Designing a nanobody against an EFTu-like domain

The surface this nanobody covers is a run of strands and adjoining loops, where aromatic and aliphatic side chains lie among polar and charged ones. The target is a translation elongation factor EFTu-like domain-containing protein, possibly a single domain of it.

Target sequence: MPEEKIGSVFDYFAKIGVAAVRIEEGTLRVGDTIHIKGHTTDFTQQVTSMQIEKQPVEEAKPGDEVGIKVEDRVRRGDKVYKVIE

Starting nanobody: EVQLVESGGGLVQPGGSLRLSCAASGVTSSNYLMGWFRQAPGKGREFVATHLNVNGRYRTNYADSVKGRFTISRDNAGNSVYLQMNSLRAEDTAVYYCLFAEADGSTKFGFYEYWGQGTQVTVSS

Predicted starting complex, target first:
């Protein structure tokens, strides 16, 4: 499936299962499918909710630092792709 | 603690209508996202609609597959969200889940995500 890189993981909060993702390109929305990929990481999930600066959001744009619930462990530097369909 | 109570699912014929309800209790934040996702057998959870409330301002969004047929709305008196589903099709058959998300209030990226138990919608002749 076609994918566009939209950013990368810069922190991970294992206790609550949240990845901190910096958006570098494109727009990420609730309902989008993302592929998170790195040396030890390779999985796909839908974005169910997002938060920027303690506020819920449904959209994240380049320059945003967004918290995303993740279904599996991620690591700093993992790349985040938006699955285009 | 937030608790979500879903209702309104059922069996309808193609072209019919249903109205789903989701009542949230225990809400302490005025800034939250509520919405609906659905899951058909053997498939992943799929976004349907959201209602975003930030500082008393509201915004709605819909998946392309339901635009023009489904309408999300809110009860003026509380934190209840409705999904009016019209012109139902067989492909709308799924368990519909209510979602509620809010900041945890103590960390920059921490937040809670709550899900209802799901309500079955079956569209069949």
């Amino acid at each position: 499936m076609p994918e566009e890189k939209i950013g990368s993981v810069f922190d991970y909060f294992a206790k609550i299962g949240v990845a901190a993702v910096r958006i570098e390109e494109g727009t990420l929305r609730v309902g989008d499918t993302i592929h998170i990929k790195g040396h030890t990481t390779d999985f796909t999930q839908q974005v169910t909710s997002m938060q920027i600066e303690k506020q819920p959001v449904e959209e994240a744009k380049p320059g945003d630092e967004v918290g995303i619930k993740v279904e599996d462990r991620v690591r700093r530097g993992d790349k985040v792709y938006k699955v285009i369909e | 603690e937030v608790q979500l109570v879903e209702s309104g699912g059922g069996l309808v014929q193609p072209g019919g209508s249903l109205r789903l309800s989701c009542a949230a209790s225990g809400v302490t934040s005025s800034n939250y996202l509520m919405g609906w996702f659905r899951q058909a057998p053997g498939k992943g959870r799929e976004f349907v609609a959201t209602h975003l409330n930030v500082n008393g301002r509201y915004r709605t969004n819909y998946a392309d597959s339901v635009k023009g047929r489904f309408t999300i709305s809110r009860d003026n008196a509380g934190n209840s969200v409705y999904l009016q589903m019209n012109s139902l099709r067989a492909e709308d058959t799924a368990v519909y889940y209510c979602l509620f998300a809010e900041a945890d209030g103590s960390t920059k990226f921490g937040f809670y995500e709550y899900w209802g138990q799901g309500t079955q919608v079956t569209v069949s002749s």

Every structure here is computed, and every gain, loss or tie is an estimate rather than a measurement. Residues are numbered sequentially along each chain, not by an antibody scheme. Mutations are always in the binder, and each variant is made from the best design so far and compared with it.

Q: How do Y32F and L33T in CDR1 fare?

A: The variant scores above the starting design, and both mutations are carried forward. Position 32 loses its hydroxyl but still only grazes target P56. The smaller T33 brushes P56 too, without leucine's marginal reach to target V57 and E58. Binder V54 now packs against target Q55 and P56, while binder K108 loses its salt bridge to target E65. The benefit may be indirect.

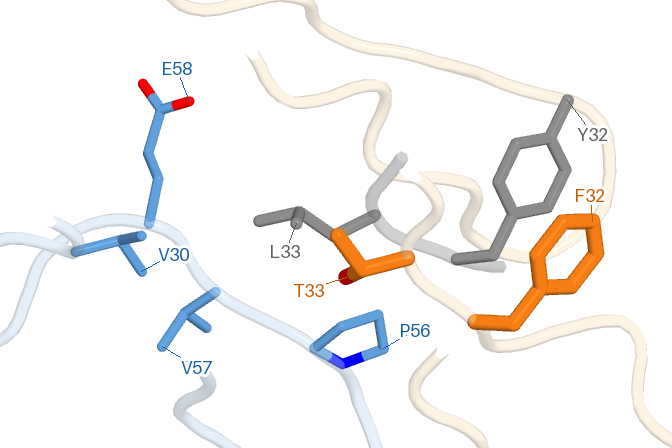
L33T and Y32F near target V30, P56, V57 and E58, with old side chains gray, new ones orange and target residues blue. Each close-up shows one of several predicted models, with close polar atoms joined by dashes; the text follows the consensus of the predictions, so the two can differ.

Q: What happens with N55D in CDR2 and L99P in CDR3?

A: The pair scores far below the best design so far, with no reliable pose. Binder N55 only skims target Q55, and binder L99 skims target T48 and S49, so these contacts explain little. Proline could distort the base of CDR3, though the added charge may also matter.

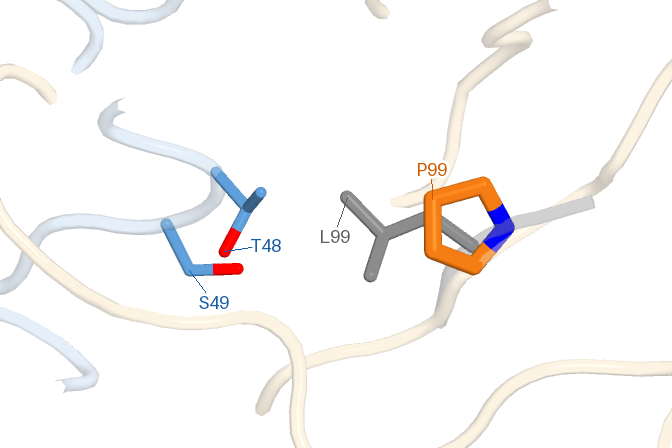
L99P near target T48 and S49, with the variant laid onto the earlier pose.

Q: What about A101Y with S106E, both in CDR3?

A: This variant falls far below the best design so far. Where alanine hardly reaches target S49, tyrosine packs against S49, M50 and P56 and hydrogen-bonds to the backbone of M50 and V57. Position 106 stays at the fringe of target K54. The added contacts do not explain the drop.

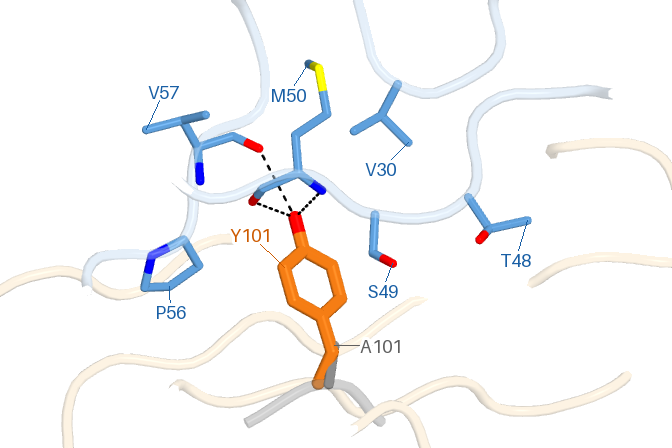
A101Y among target T48, S49, M50, P56 and V57.

Q: How does F32Y do alongside L52D in CDR2?

A: It scores below the best design so far. The restored tyrosine remains peripheral. Binder L52 lies against target P56, V57 and E58, whereas aspartate keeps only P56. A carboxylate probably suits this partly nonpolar patch poorly, especially beside acidic E58.

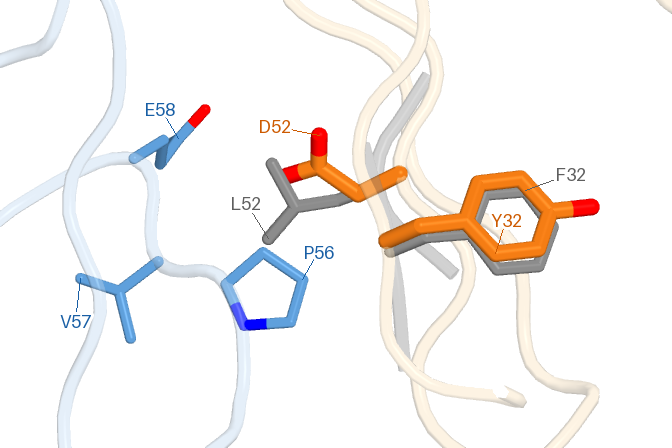
L52D and F32Y beside target P56, V57 and E58.

Q: What comes of L99F and F111Y in CDR3?

A: The score lands far below the best design so far, and no dependable pose emerges. Binder F111 nestles among target V18, S49, M50, Q51, G67, I68 and K69. An added hydroxyl might not fit there, or a ring at 99 might crowd the base of the loop.

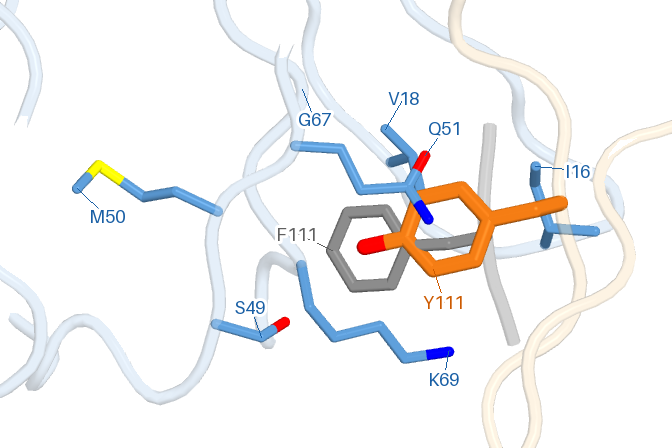
F111Y near target V18, S49, M50, Q51, G67 and K69.

Q: How do F109M and E113K in CDR3 compare?

A: They score far below the best design so far, without a convincing pose. The mutations remove a ring that rests on target F10, F13 and A20, and a glutamate that hydrogen-bonds to target T48 and S49. Reversing that charge beside target K69 plausibly causes repulsion, but the two effects cannot be separated.

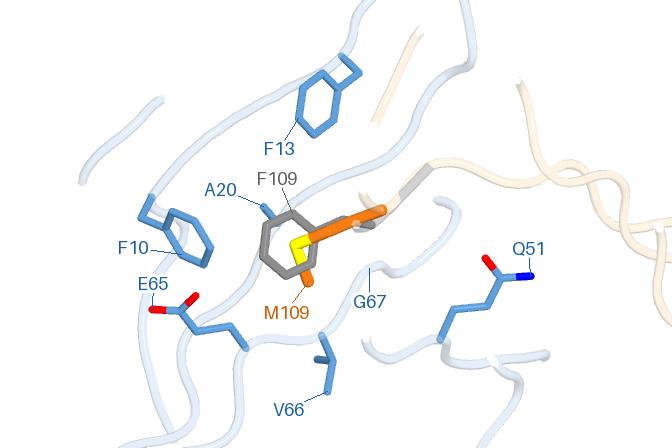
F109M near target F10, F13, A20 and E65.

Q: What is the result of F109H with F111L?

A: This pair scores above the best design so far, and both mutations are kept. Histidine preserves the packing on target F10, F13, A20 and E65, and its backbone gains a hydrogen bond to target Q51. Leucine covers less than phenylalanine, retaining target S49, Q51 and I68, while binder E113 gains a bond to the S49 backbone. Smaller side chains may let CDR3 settle into better hydrogen bonding.

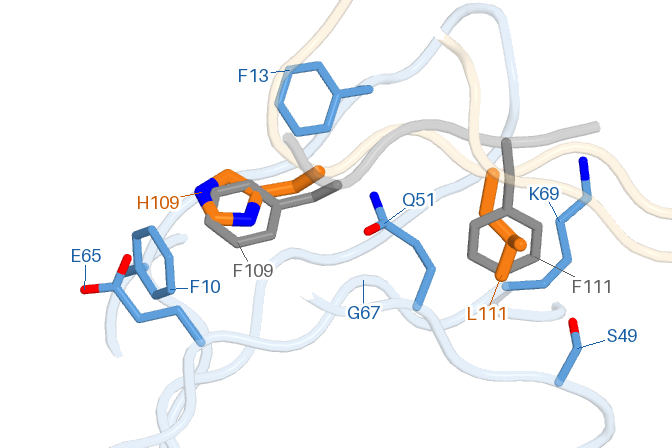
F109H and F111L with target F10, F13, S49, Q51 and E65.

Q: Where do A103S and G110H in CDR3 leave the design?

A: They leave it far below the best design so far. Serine keeps alanine's packing on target Q51 and K54 and bonds to the K54 backbone. Histidine reaches target F13 and I16, but glycine's backbone bond to Q51 disappears, as do those from binder K108 to Q51 and binder G105 to K54. A side chain at 110 may disturb the loop's fit.

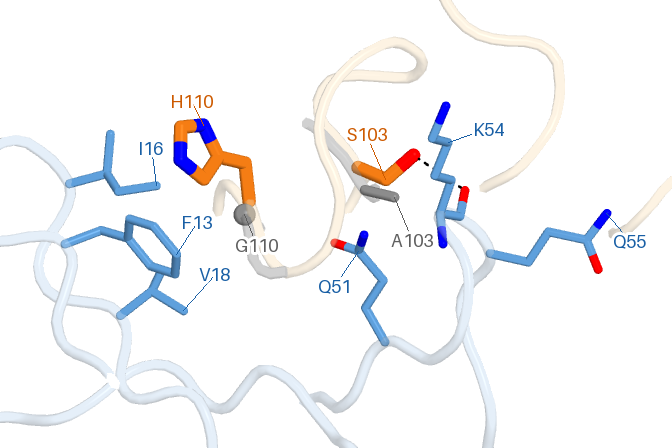
A103S and G110H near target F13, I16, Q51 and K54.

Q: How does R59H in CDR2 fare with G110T?

A: The variant scores below the best design so far. Arginine's salt bridge to target E58 gives way to a glancing contact. Threonine keeps the backbone bond to target Q51 and packs on target F13 and I16, but binder G105 lets go of target K54. Either loss could contribute.

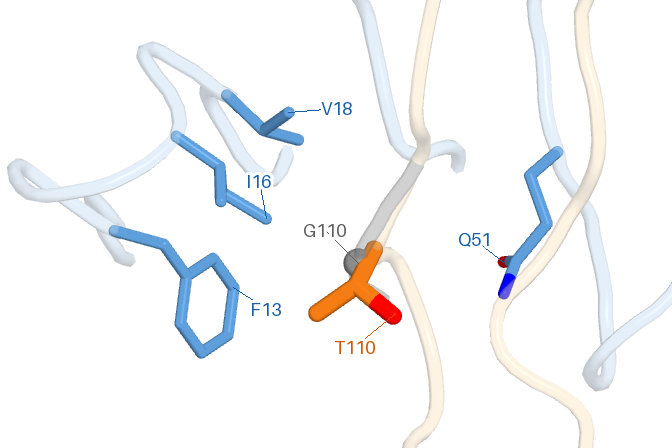
G110T near target F13, I16, V18 and Q51.

Q: What do A103Y and G105W in CDR3 do?

A: Together they score far below the best design so far. Tyrosine touches target Q51 and K54, just as alanine does. Tryptophan replaces glycine's backbone bond to K54 with packing, and binder K108 loses its bond to Q51. Bulk here seems to come at the expense of backbone hydrogen bonds.

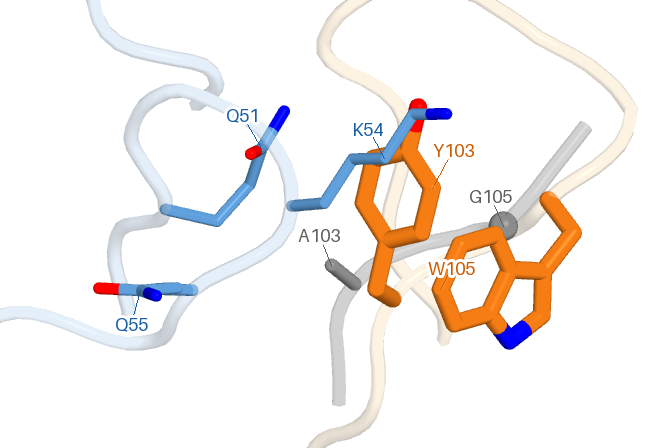
A103Y and G105W beside target Q51, K54 and Q55.

Q: What follows from N31L in CDR1 and L99I?

A: The result is far below the best design so far. The pose shifts, with binder L31 only skimming target K54, Q55 and P56, where asparagine grazes P56. Isoleucine loses leucine's close fit against target T48, and binder L111 leaves target I68. Branching near the backbone at 99 may unsettle CDR3, though N31L could share responsibility.

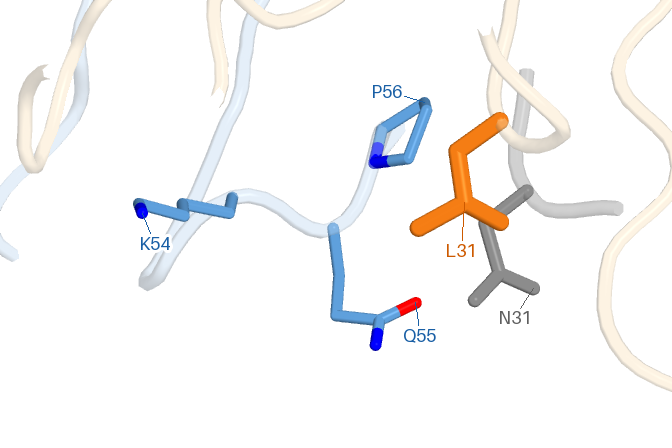
N31L near target K54, Q55 and P56.

Q: How does R59H do with D104Y in CDR3?

A: This combination scores far below the best design so far. Histidine hydrogen-bonds to target E58 in place of the salt bridge, and tyrosine packs on target I16, which aspartate scarcely reaches. Binder A103 parts from target Q51 and binder G105 from target K54, suggesting a less well seated loop.

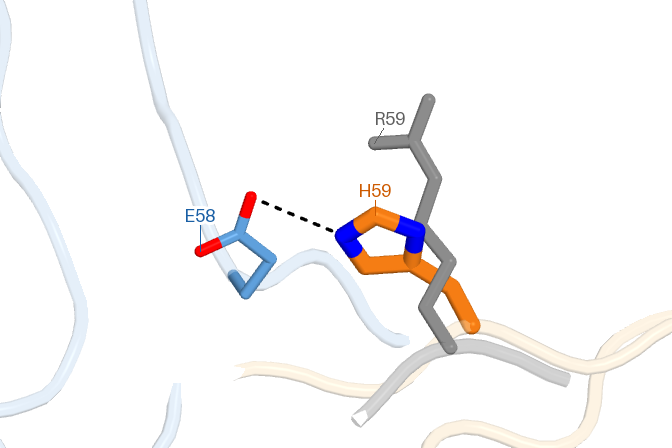
R59H beside target E58.

Q: What about L52F and H109K?

A: The variant comes in far below the best design so far. Phenylalanine extends leucine's packing from target P56 and V57 to E58. Lysine keeps the backbone bond to target Q51 but loses target F10. A flexible, charged chain may suit that aromatic patch less than a ring does, although L52F is not ruled out.

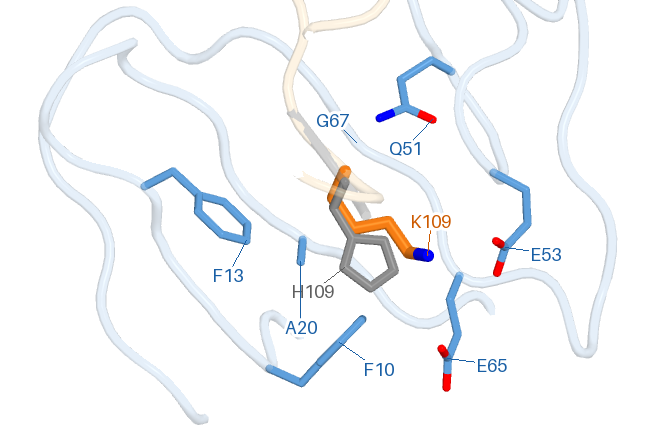
H109K near target F10, F13, A20, Q51 and E65.

Q: How do N55P and L111Q perform?

A: They score far below the best design so far. Proline gives up a faint contact with target Q55. Glutamine hydrogen-bonds to target S49 and Q51 but loses leucine's packing on target I68, and binder H109 no longer bonds to Q51. The new polar contacts may not repay those losses, and proline may also strain CDR2.

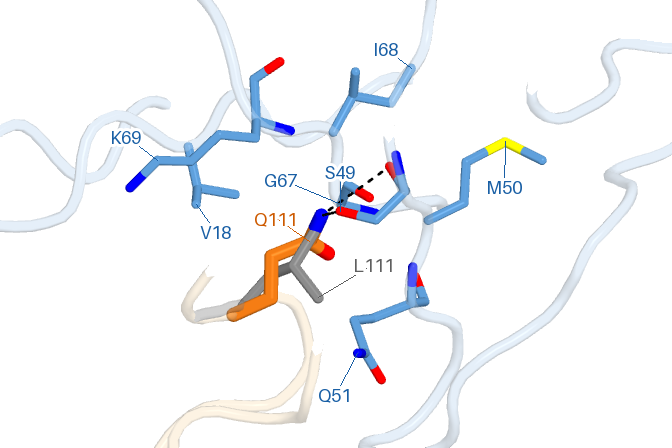
L111Q among target S49, M50, Q51 and I68.

Q: What happens with G110A and L111M?

A: The score drops far below the best design so far. Alanine touches target F13, while methionine exchanges target I68 for M50 and G67. Binder positions 109 and 110 both lose their backbone bonds to target Q51, and H109 leaves F13. Even a methyl group at 110 may be disruptive, though methionine could also be displacing the loop.

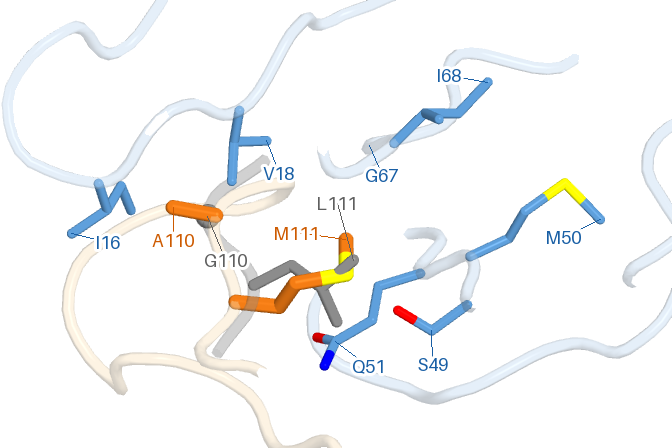
L111M and G110A near target S49, M50, Q51, G67 and I68.

Q: How does T33N fare with L111T?

A: It scores far below the best design so far and yields no trustworthy pose. Binder T33 hardly touches target P56, while binder L111 fits against target S49, Q51 and I68. Shortening that central side chain and making it polar seems the likelier cause.

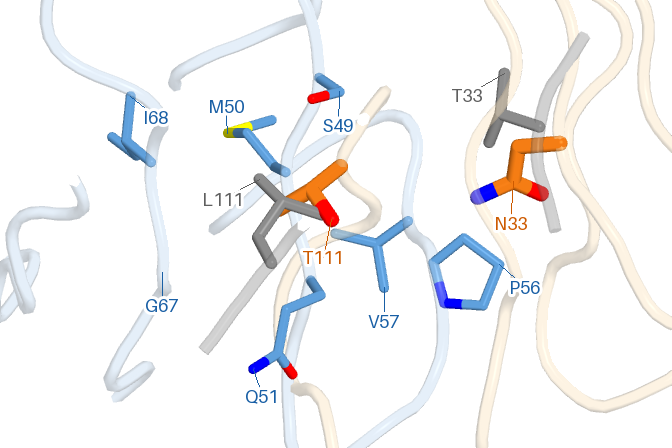
L111T and T33N near target S49, Q51, P56 and I68, with the variant laid onto the earlier pose.

Q: What is the effect of F32Y with D104S?

A: The variant scores about level with the best design so far, which stays in place. Position 32 still grazes target P56. Serine trades a slight contact with target I16 for a backbone bond to target K54. Both positions appear to tolerate these modest changes.

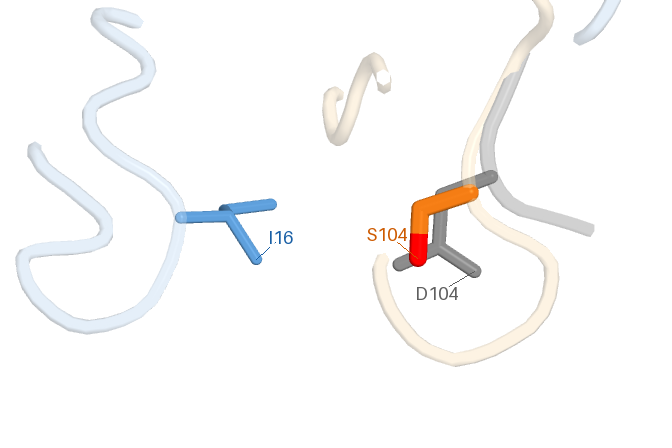
D104S near target I16.

Q: How do R59N and L111A compare?

A: They score below the best design so far. Asparagine barely reaches target E58, so the salt bridge is gone. Alanine keeps only target Q51 of leucine's partners, and binder K108 and H109 lose their backbone bonds to it. Both replacements are probably too short for their roles.

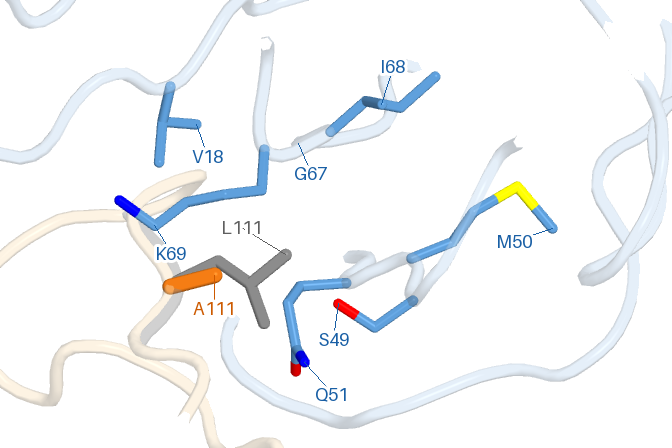
L111A near target S49, Q51 and I68.

The overall best design carries Y32F, L33T, F109H and F111L. It scores far above the start, and its interface is predicted with confidence.

Final nanobody: EVQLVESGGGLVQPGGSLRLSCAASGVTSSNFTMGWFRQAPGKGREFVATHLNVNGRYRTNYADSVKGRFTISRDNAGNSVYLQMNSLRAEDTAVYYCLFAEADGSTKHGLYEYWGQGTQVTVSS

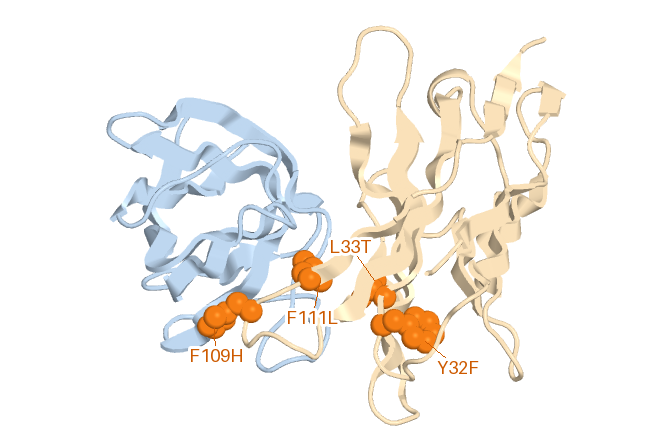
The final complex, with the target pale blue, the binder pale orange and side chains that differ from the start as orange spheres.

The predictions favor a CDR3 that lies closely along this target, although the paired mutations leave each individual preference an inference. Binder positions 108 to 110 make backbone hydrogen bonds to target Q51, and G105 makes one to target K54. The favored residues are glycine at 105 and 110, a small side chain at 103, a histidine ring at 109 against target F10, F13 and A20, and leucine at 111 against target S49, Q51 and I68. Acidic E113 suits target T48, S49 and K69.

Around that core, the models favor leucine at binder 52 on target P56 and V57, arginine at 59 for target E58, and leucine at 99 on target T48. Framework F37 and W115 also meet T48, while framework F47 covers target V30 and G31.

The predictions argue against extra bulk at binder 101 and 103 to 105, any side chain at 110, polar or very short residues at 111, lysine at 109 or 113, and aspartate at 52. Added contacts alone do not bring a better score, and the favored design keeps the loop's backbone hydrogen bonds intact.